# A nanobody against the helical surface of FliS

A helix-borne methionine, approached by several side chains of the binder's CDR2, distinguishes this site on the flagellar secretion chaperone FliS from unclassified Spirochaetota. The binder is a 114-residue nanobody. All structures and outcomes described here are model predictions, and none is an experimental measurement.

Target sequence: MDKENILHYRETQIKTASKGKLIVILYDGLLRFLDIALENIPKKKYDVVNNNIIKAQDIITELIMSLNMDAGDISQKLFSIYTFFNKMLIEGNMKKDPKPIIFVRKMAAELRDAWNQIANKGGTPDIEDMKKDGGIDVAG

Starting nanobody: QVQLVETGGGLVQPGGSLRLSCTASGFDFSGSPMTWYRQAPGKQRELVAVINKDGSKTNYTDSVRGRFTISRDNTKNMVYLQMNSLKPEDTAVYYCNVLSGDSWGQGTQVTVSS

Backbone model:
Amino acid sequence: MDKENILHYRETQIKTASKGKLIVILYDGLLRFLDIALENIPKKKYDVVNNNIIKAQDIITELIMSLNMDAGDISQKLFSIYTFFNKMLIEGNMKKDPKPIIFVRKMAAELRDAWNQIANKGGTPDIEDMKKDGGIDVAG
Amino acid sequence: QVQLVETGGGLVQPGGSLRLSCTASGFDFSGSPMTWYRQAPGKQRELVAVINKDGSKTNYTDSVRGRFTISRDNTKNMVYLQMNSLKPEDTAVYYCNVLSGDSWGQGTQVTVSS
Repeated sequence: MDKENILHYRETQIKTASKGKLIVILYDGLLRFLDIALENIPKKKYDVVNNNIIKAQDIITELIMSLNMDAGDISQKLFSIYTFFNKMLIEGNMKKDPKPIIFVRKMAAELRDAWNQIANKGGTPDIEDMKKDGGIDVAG
Repeated sequence: QVQLVETGGGLVQPGGSLRLSCTASGFDFSGSPMTWYRQAPGKQRELVAVINKDGSKTNYTDSVRGRFTISRDNTKNMVYLQMNSLKPEDTAVYYCNVLSGDSWGQGTQVTVSS
């Protein structure tokens, strides 16, 4: 099997992965960056805090770019939640205050668990409920 | 202090095109995702399009997908909305903003009628 066939096989494997699992991977990255920021506030390693909050905001932007904007009121609610997350992270990072960051982490973890439950049901997730809650454009 | 200035609106016939511009200052523009919103008479302000900080990713409400294109020029601190195949339902005041912004410009009026 030549290099072109190996690359095509790997692309096919990525495309057949659960799209719900891809969203969970984004949430896991978000939670990891928030945890690193929270661990480093009491250590006063503010460059580390700043870098990881910026990475967290980049993931939130990715989640916004993945939204299905026409999934009704739920996608508008999720868009509002994500923009609220960004405001809370900006405030927490500016003041080096862990409380707004902890709040975002808690809410993001709850959303992550909801997506993970849907992704783990295999080929029969309730996409309408997830569209209502997430509004994320998961074709499938 | 955040300042946002929208221009490029006007009166246009159905099927026409307009290009809206937004000049932004008072914040880290090149590090910020940007949005376009619109507000039709008697309706809530609604999201139209969003673009990430380097312009590599965009998202649109379905009613404009394929007709509108958001873009940005980080060297000029500008964001744009190219609007093609305009319909009467696109009539609204259009606003730009930073993704999490609380400051608003005056907007630019787009009117689509025959």

Numbering is sequential along each chain and follows no antibody scheme. Target residues are marked as such, and all others belong to the binder.

In the starting model, V50, K57 and N59 of CDR2 gather around target M65. V50 also touches target I64, and N59 hydrogen bonds to the backbone of target I64, M65 and L67. L99 of CDR3 rests against target I64 and F79, and framework L47 meets the same phenylalanine. P33 of CDR1 lies on target T61, and S100 of CDR3 on target K87. Salt bridges join K53, K57 and D102 to target D58, E62 and K87, respectively, while framework D62 sits against the similarly charged target D70. Each step edits the running best, initially this design, and is compared with it.

## CDR2 and CDR3 around the nonpolar patch

Step 1 combines T58P in CDR2 with L99K in CDR3 and is predicted to be strongly deleterious. Beforehand, T58 only grazes target M65, whereas L99 lies against target I64 and F79. The variant has no reliable pose, so its contacts are unknown. A charge on this nonpolar patch could be costly, as could a proline that restricts the CDR2 backbone.

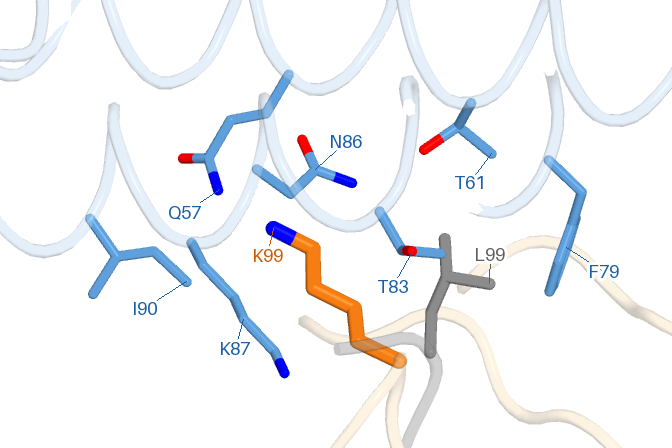
L99K laid onto the earlier pose near target F79, T83 and N86, with the old side chain gray, the new one orange and target residues blue. These views use one predicted model apiece and draw its polar contacts as dashes; the text counts only contacts that most of the models share.

Step 2 makes K53R and S100N, and the modelled interface deteriorates sharply. K53 originally pairs with target D58, and S100 touches target K87, but neither replacement can be placed with confidence. Arginine keeps the positive charge and asparagine stays polar, so the original contacts offer no clear explanation.

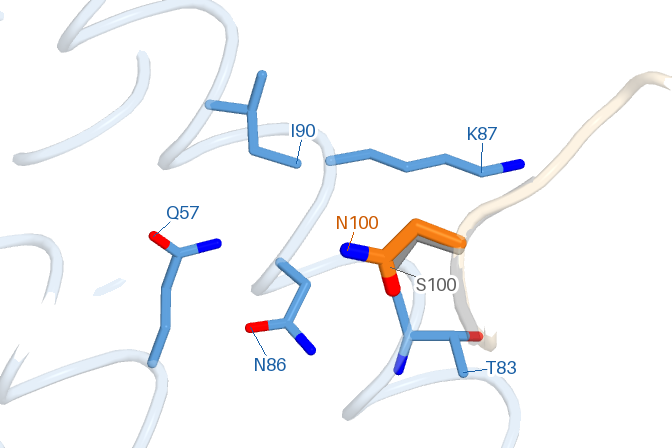
S100N laid onto the earlier pose, beside target T83, N86 and K87.

Step 3 tests L99V alone, with a strongly negative predicted effect. The leucine's contact with target I64 and F79 gives way to an uncertain binding arrangement. Valine is also nonpolar, but it is shorter and branches next to the backbone, which suggests that this position needs reach or shape as well as hydrophobicity.

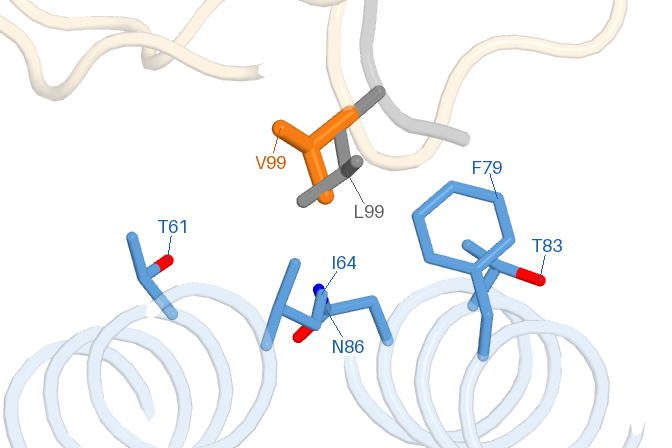
L99V with target I64, F79 and T83.

In step 4, L99S and S100G together are expected to hurt considerably. The side chains that meet target I64, F79 and K87 are shortened or removed, and no dependable pose remains. Loss of the leucine is a plausible cause given step 3, although this pair cannot reveal what the glycine does.

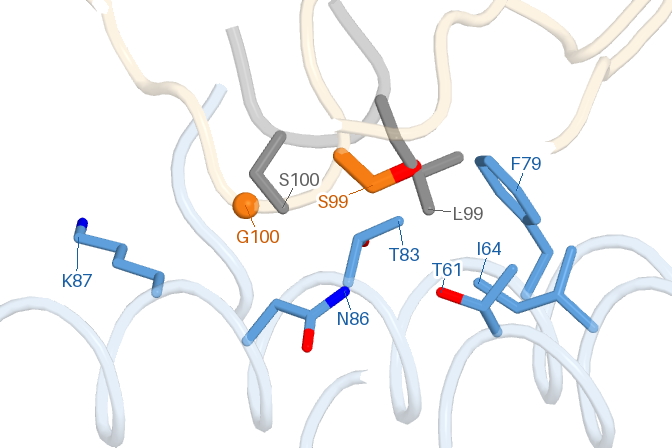
L99S and S100G opposite target I64, F79, N86 and K87.

Step 5 pairs N52L in CDR2 with S100L, and the predicted effect is strongly negative. N52 originally brushes target T61 and M65, while S100 lies on target K87. Both polar residues become larger, nonpolar leucines, and the model cannot settle on a complex. Crowding at either position is possible.

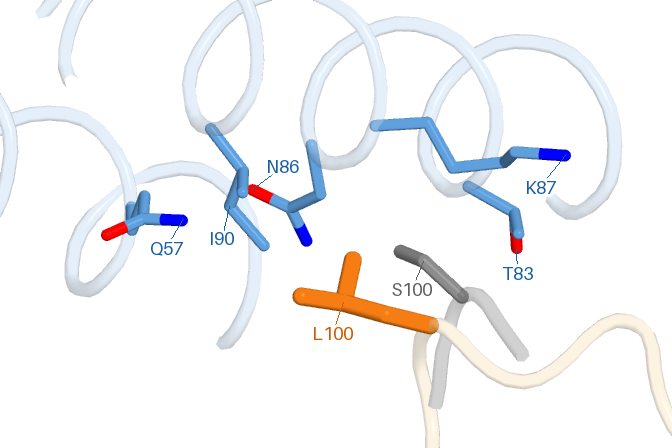
S100L near target T83, N86, K87 and I90.

Step 6, N59V with S100Y, is predicted to be deleterious, though less severely than the preceding steps. The variant's placement is again uncertain. A valine side chain cannot reproduce the hydrogen bonds from N59 to the target backbone around M65, and tyrosine adds a large ring where serine meets target K87. Either edit could account for the decline.

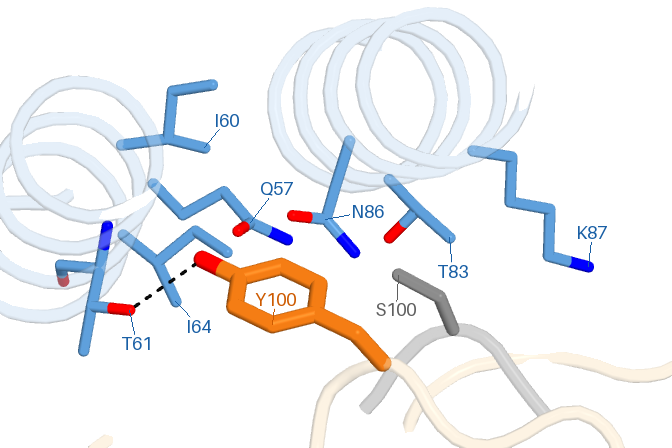
S100Y among target Q57, T61, N86 and K87.

With K57Y and L99I in step 7, the modelled interface deteriorates greatly. K57 originally lies along target E62 and M65 and forms a salt bridge with the glutamate, which neutral tyrosine cannot do. Isoleucine keeps the volume of L99 but offers target I64 and F79 a different shape. No trustworthy pose emerges, and the effects of charge and shape remain entangled.

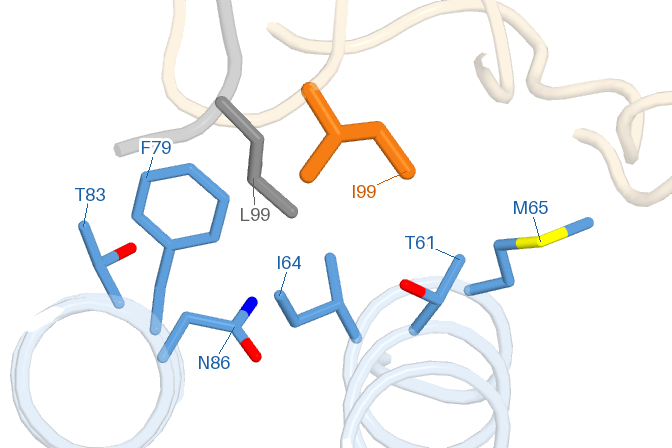
L99I with target I64, M65 and F79.

Step 8 introduces N52V and N59D, which are predicted to be strongly deleterious as a pair. N52 has only marginal contact beforehand, whereas N59 bonds to the backbone of target I64, M65 and L67. The new contacts cannot be assigned. Aspartate resembles asparagine in shape but lacks its hydrogen bond donor, so it may suit backbone carbonyls poorly, and the valine may also disturb CDR2. The starting design remains the running best.

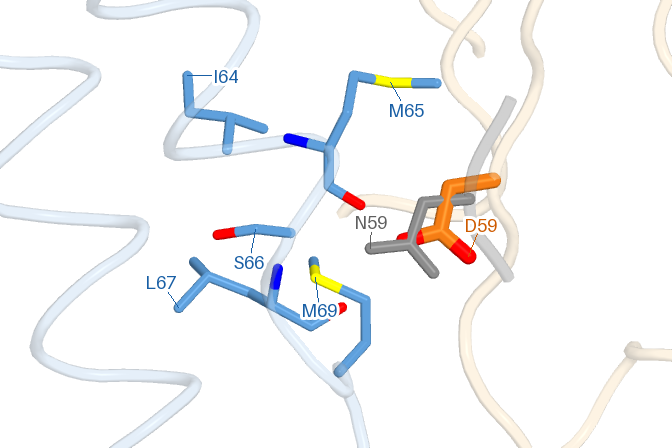
N59D beside target I64, M65, L67 and M69.

## CDR1 and CDR2 along the target helix

Step 9 combines P33T in CDR1 with K53R in CDR2 and is predicted to be strongly beneficial. Where proline simply rests on target T61, threonine forms a hydrogen bond with it, and R53 retains the salt bridge to target D58. Giving the target's hydroxyl a polar partner is a plausible source of the gain, but neither edit is tested alone. K53R also appears in step 2, so its accompanying edit evidently matters. Both edits enter the running best.

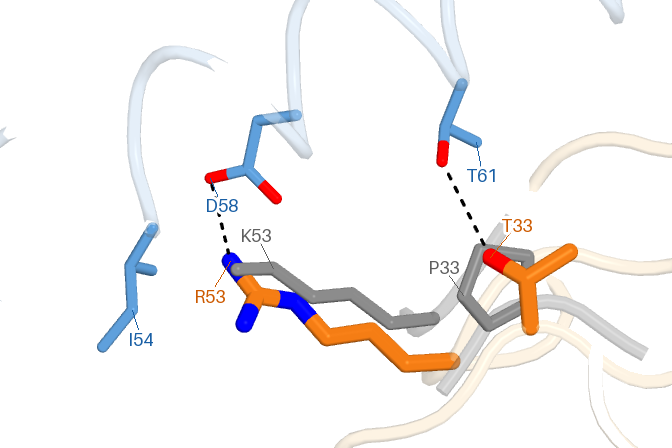
P33T and K53R facing target I54, D58 and T61.

For T33Q and I51F in step 10, the predicted effect is strongly negative. T33 supplies the hydrogen bond to target T61, and I51 of CDR2 makes only glancing contact with target M65. The variant cannot be positioned reliably. Glutamine may be too long to recreate the bond, or the phenylalanine ring may distort the base of CDR2.

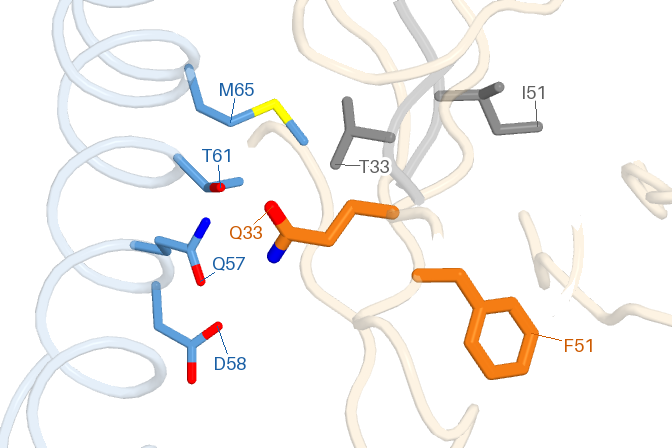
T33Q and I51F with target Q57, D58, T61 and M65.

Step 11 makes G31N in CDR1 and D54N in CDR2, and the modelled interface improves. Neither original residue has a persistent target contact. N31 now rests on target I54, while N54 still has no stable partner. Elsewhere, L47 gains contact with target M69, and R53 settles against target D58. The added CDR1 side chain may extend the interface, and removing a negative charge next to R53 may help indirectly near this acidic helix. Both edits are carried forward, with their shares unresolved.

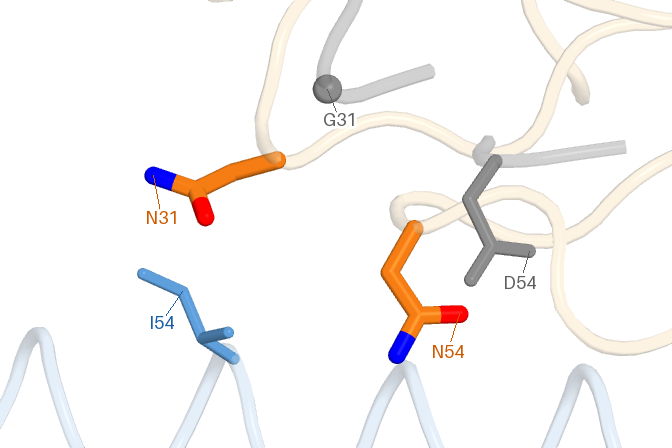
G31N and D54N, shown with target I54.

## The interface centre and its polar flanks

Step 12 applies N52L and S100Y, a pair expected to hurt badly. In the running best, S100 now lies against target N86 and K87, hydrogen bonding to the former and to the backbone of target T83 and K87. N52 still only skims target T61 and M65. The variant yields no credible pose. Its result agrees with steps 5 and 6 in suggesting limited room, without showing which position is responsible.

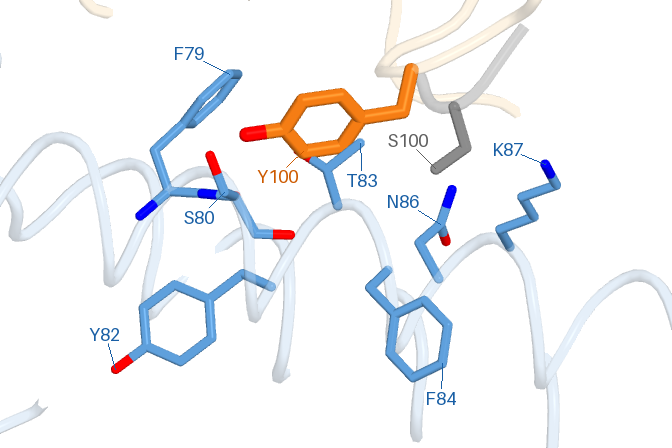
S100Y laid onto the earlier pose, near target F79, T83, N86 and K87.

In step 13, T33N with T58Y is predicted to be strongly deleterious. The edits replace the hydrogen bond partner of target T61 and a residue at the fringe of target M65, leaving the complex poorly defined. Asparagine, like glutamine, can form hydrogen bonds, so threonine's particular geometry may matter. However, both replacements of T33 come with a new aromatic residue in CDR2, which could equally be the cause.

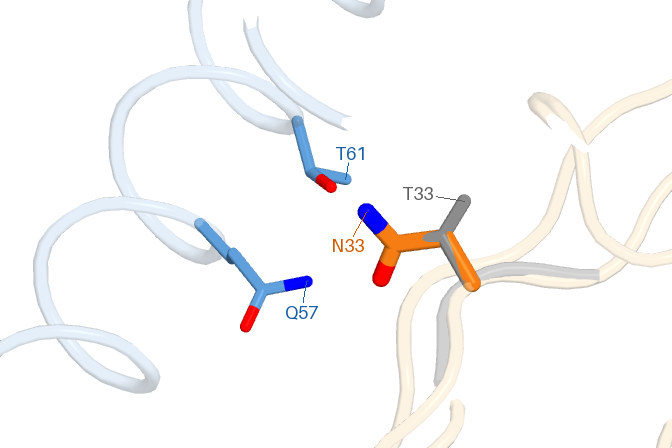
T33N laid onto the earlier pose, beside target Q57 and T61.

Step 14 tests V50I alone and is predicted to be neutral. Isoleucine touches target M65 just as valine does. Meanwhile, N59 loses its contact with target M65 and its hydrogen bond to the backbone of target I64, and L99 loses contact with target F79. The extra methyl group seems to be tolerated, though the contacts do not explain why these losses cost so little. The running best keeps V50.

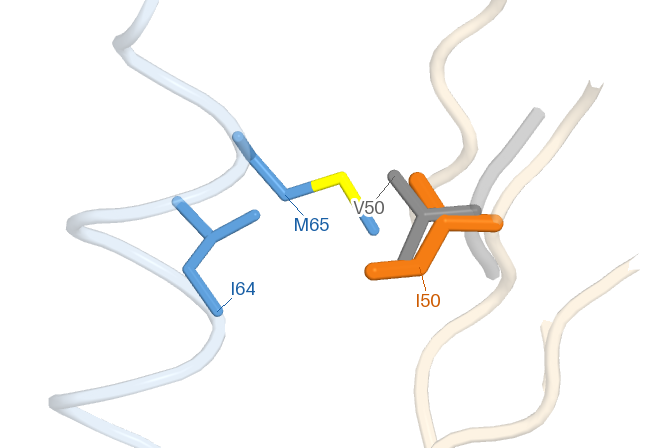
V50I next to target I64 and M65.

Step 15 tests S100G alone, and the predicted effect is positive. Serine's hydrogen bonds to target T83, N86 and K87 disappear, and glycine only brushes target T83 and K87. The neighbouring L99 gains contact with target T83, while L47 loses target M69. A smaller, more flexible residue may let CDR3 seat its leucine better, outweighing the lost bonds. This reading also fits step 4, where the same glycine has no leucine beside it. The edit is retained.

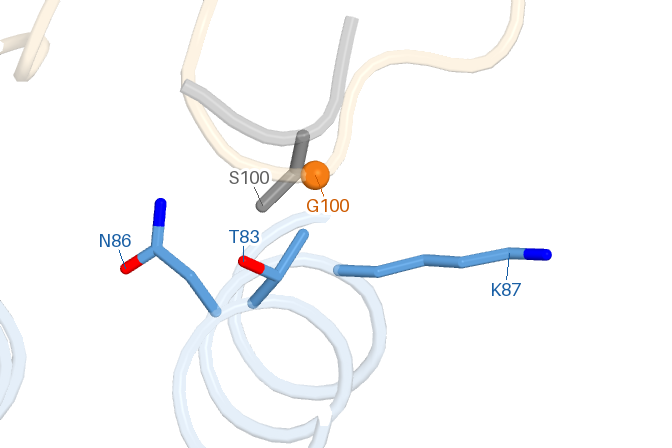
S100G beside target T83, N86 and K87.

## The assembled interface

The best design overall carries G31N, P33T, K53R, D54N and S100G. Its modelled interface improves greatly on that of the starting design and is predicted with confidence.

Final nanobody: QVQLVETGGGLVQPGGSLRLSCTASGFDFSNSTMTWYRQAPGKQRELVAVINRNGSKTNYTDSVRGRFTISRDNTKNMVYLQMNSLKPEDTAVYYCNVLGGDSWGQGTQVTVSS

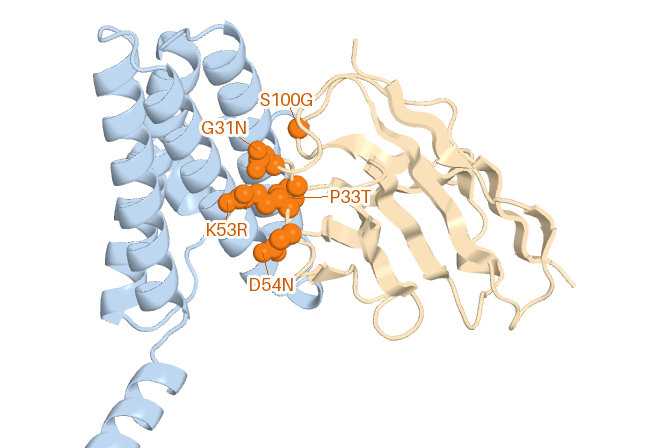
The final complex, with FliS pale blue, the nanobody pale orange and the side chains that differ from the start as orange spheres.

The predictions favor a binder that covers the nonpolar patch of target I64, M65 and F79 with closely fitted aliphatic side chains. The clearest preference is for leucine at position 99, which in the final model touches target I64, F79, T83 and N86 and makes a backbone hydrogen bond with the last. Valine there is strongly deleterious in the model, and paired edits containing lysine, serine or isoleucine also fare poorly. Glycine is favored over serine at position 100. Position 50 accepts valine or isoleucine against target M65, and L47 adds cover over target F79.

Around this centre, the favored design places asparagine 31 on target I54, threonine 33 in a hydrogen bond with target T61, and the amide of N59 against the backbone of target I64 and L67. Positive side chains at positions 53 and 57 meet target D58 and E62, and a negative one at 102 meets target K87. These preferences rest on paired edits or on modelled contacts alone, and the like-charge approach of D62 to target D70 remains untested.

The predictions argue most directly against replacing L99. More tentatively, they discourage larger side chains at position 100, nonpolar ones at 52, amides at 33, rings at 51 or 58, and loss of either the charge at 57 or the hydrogen bond donor at 59.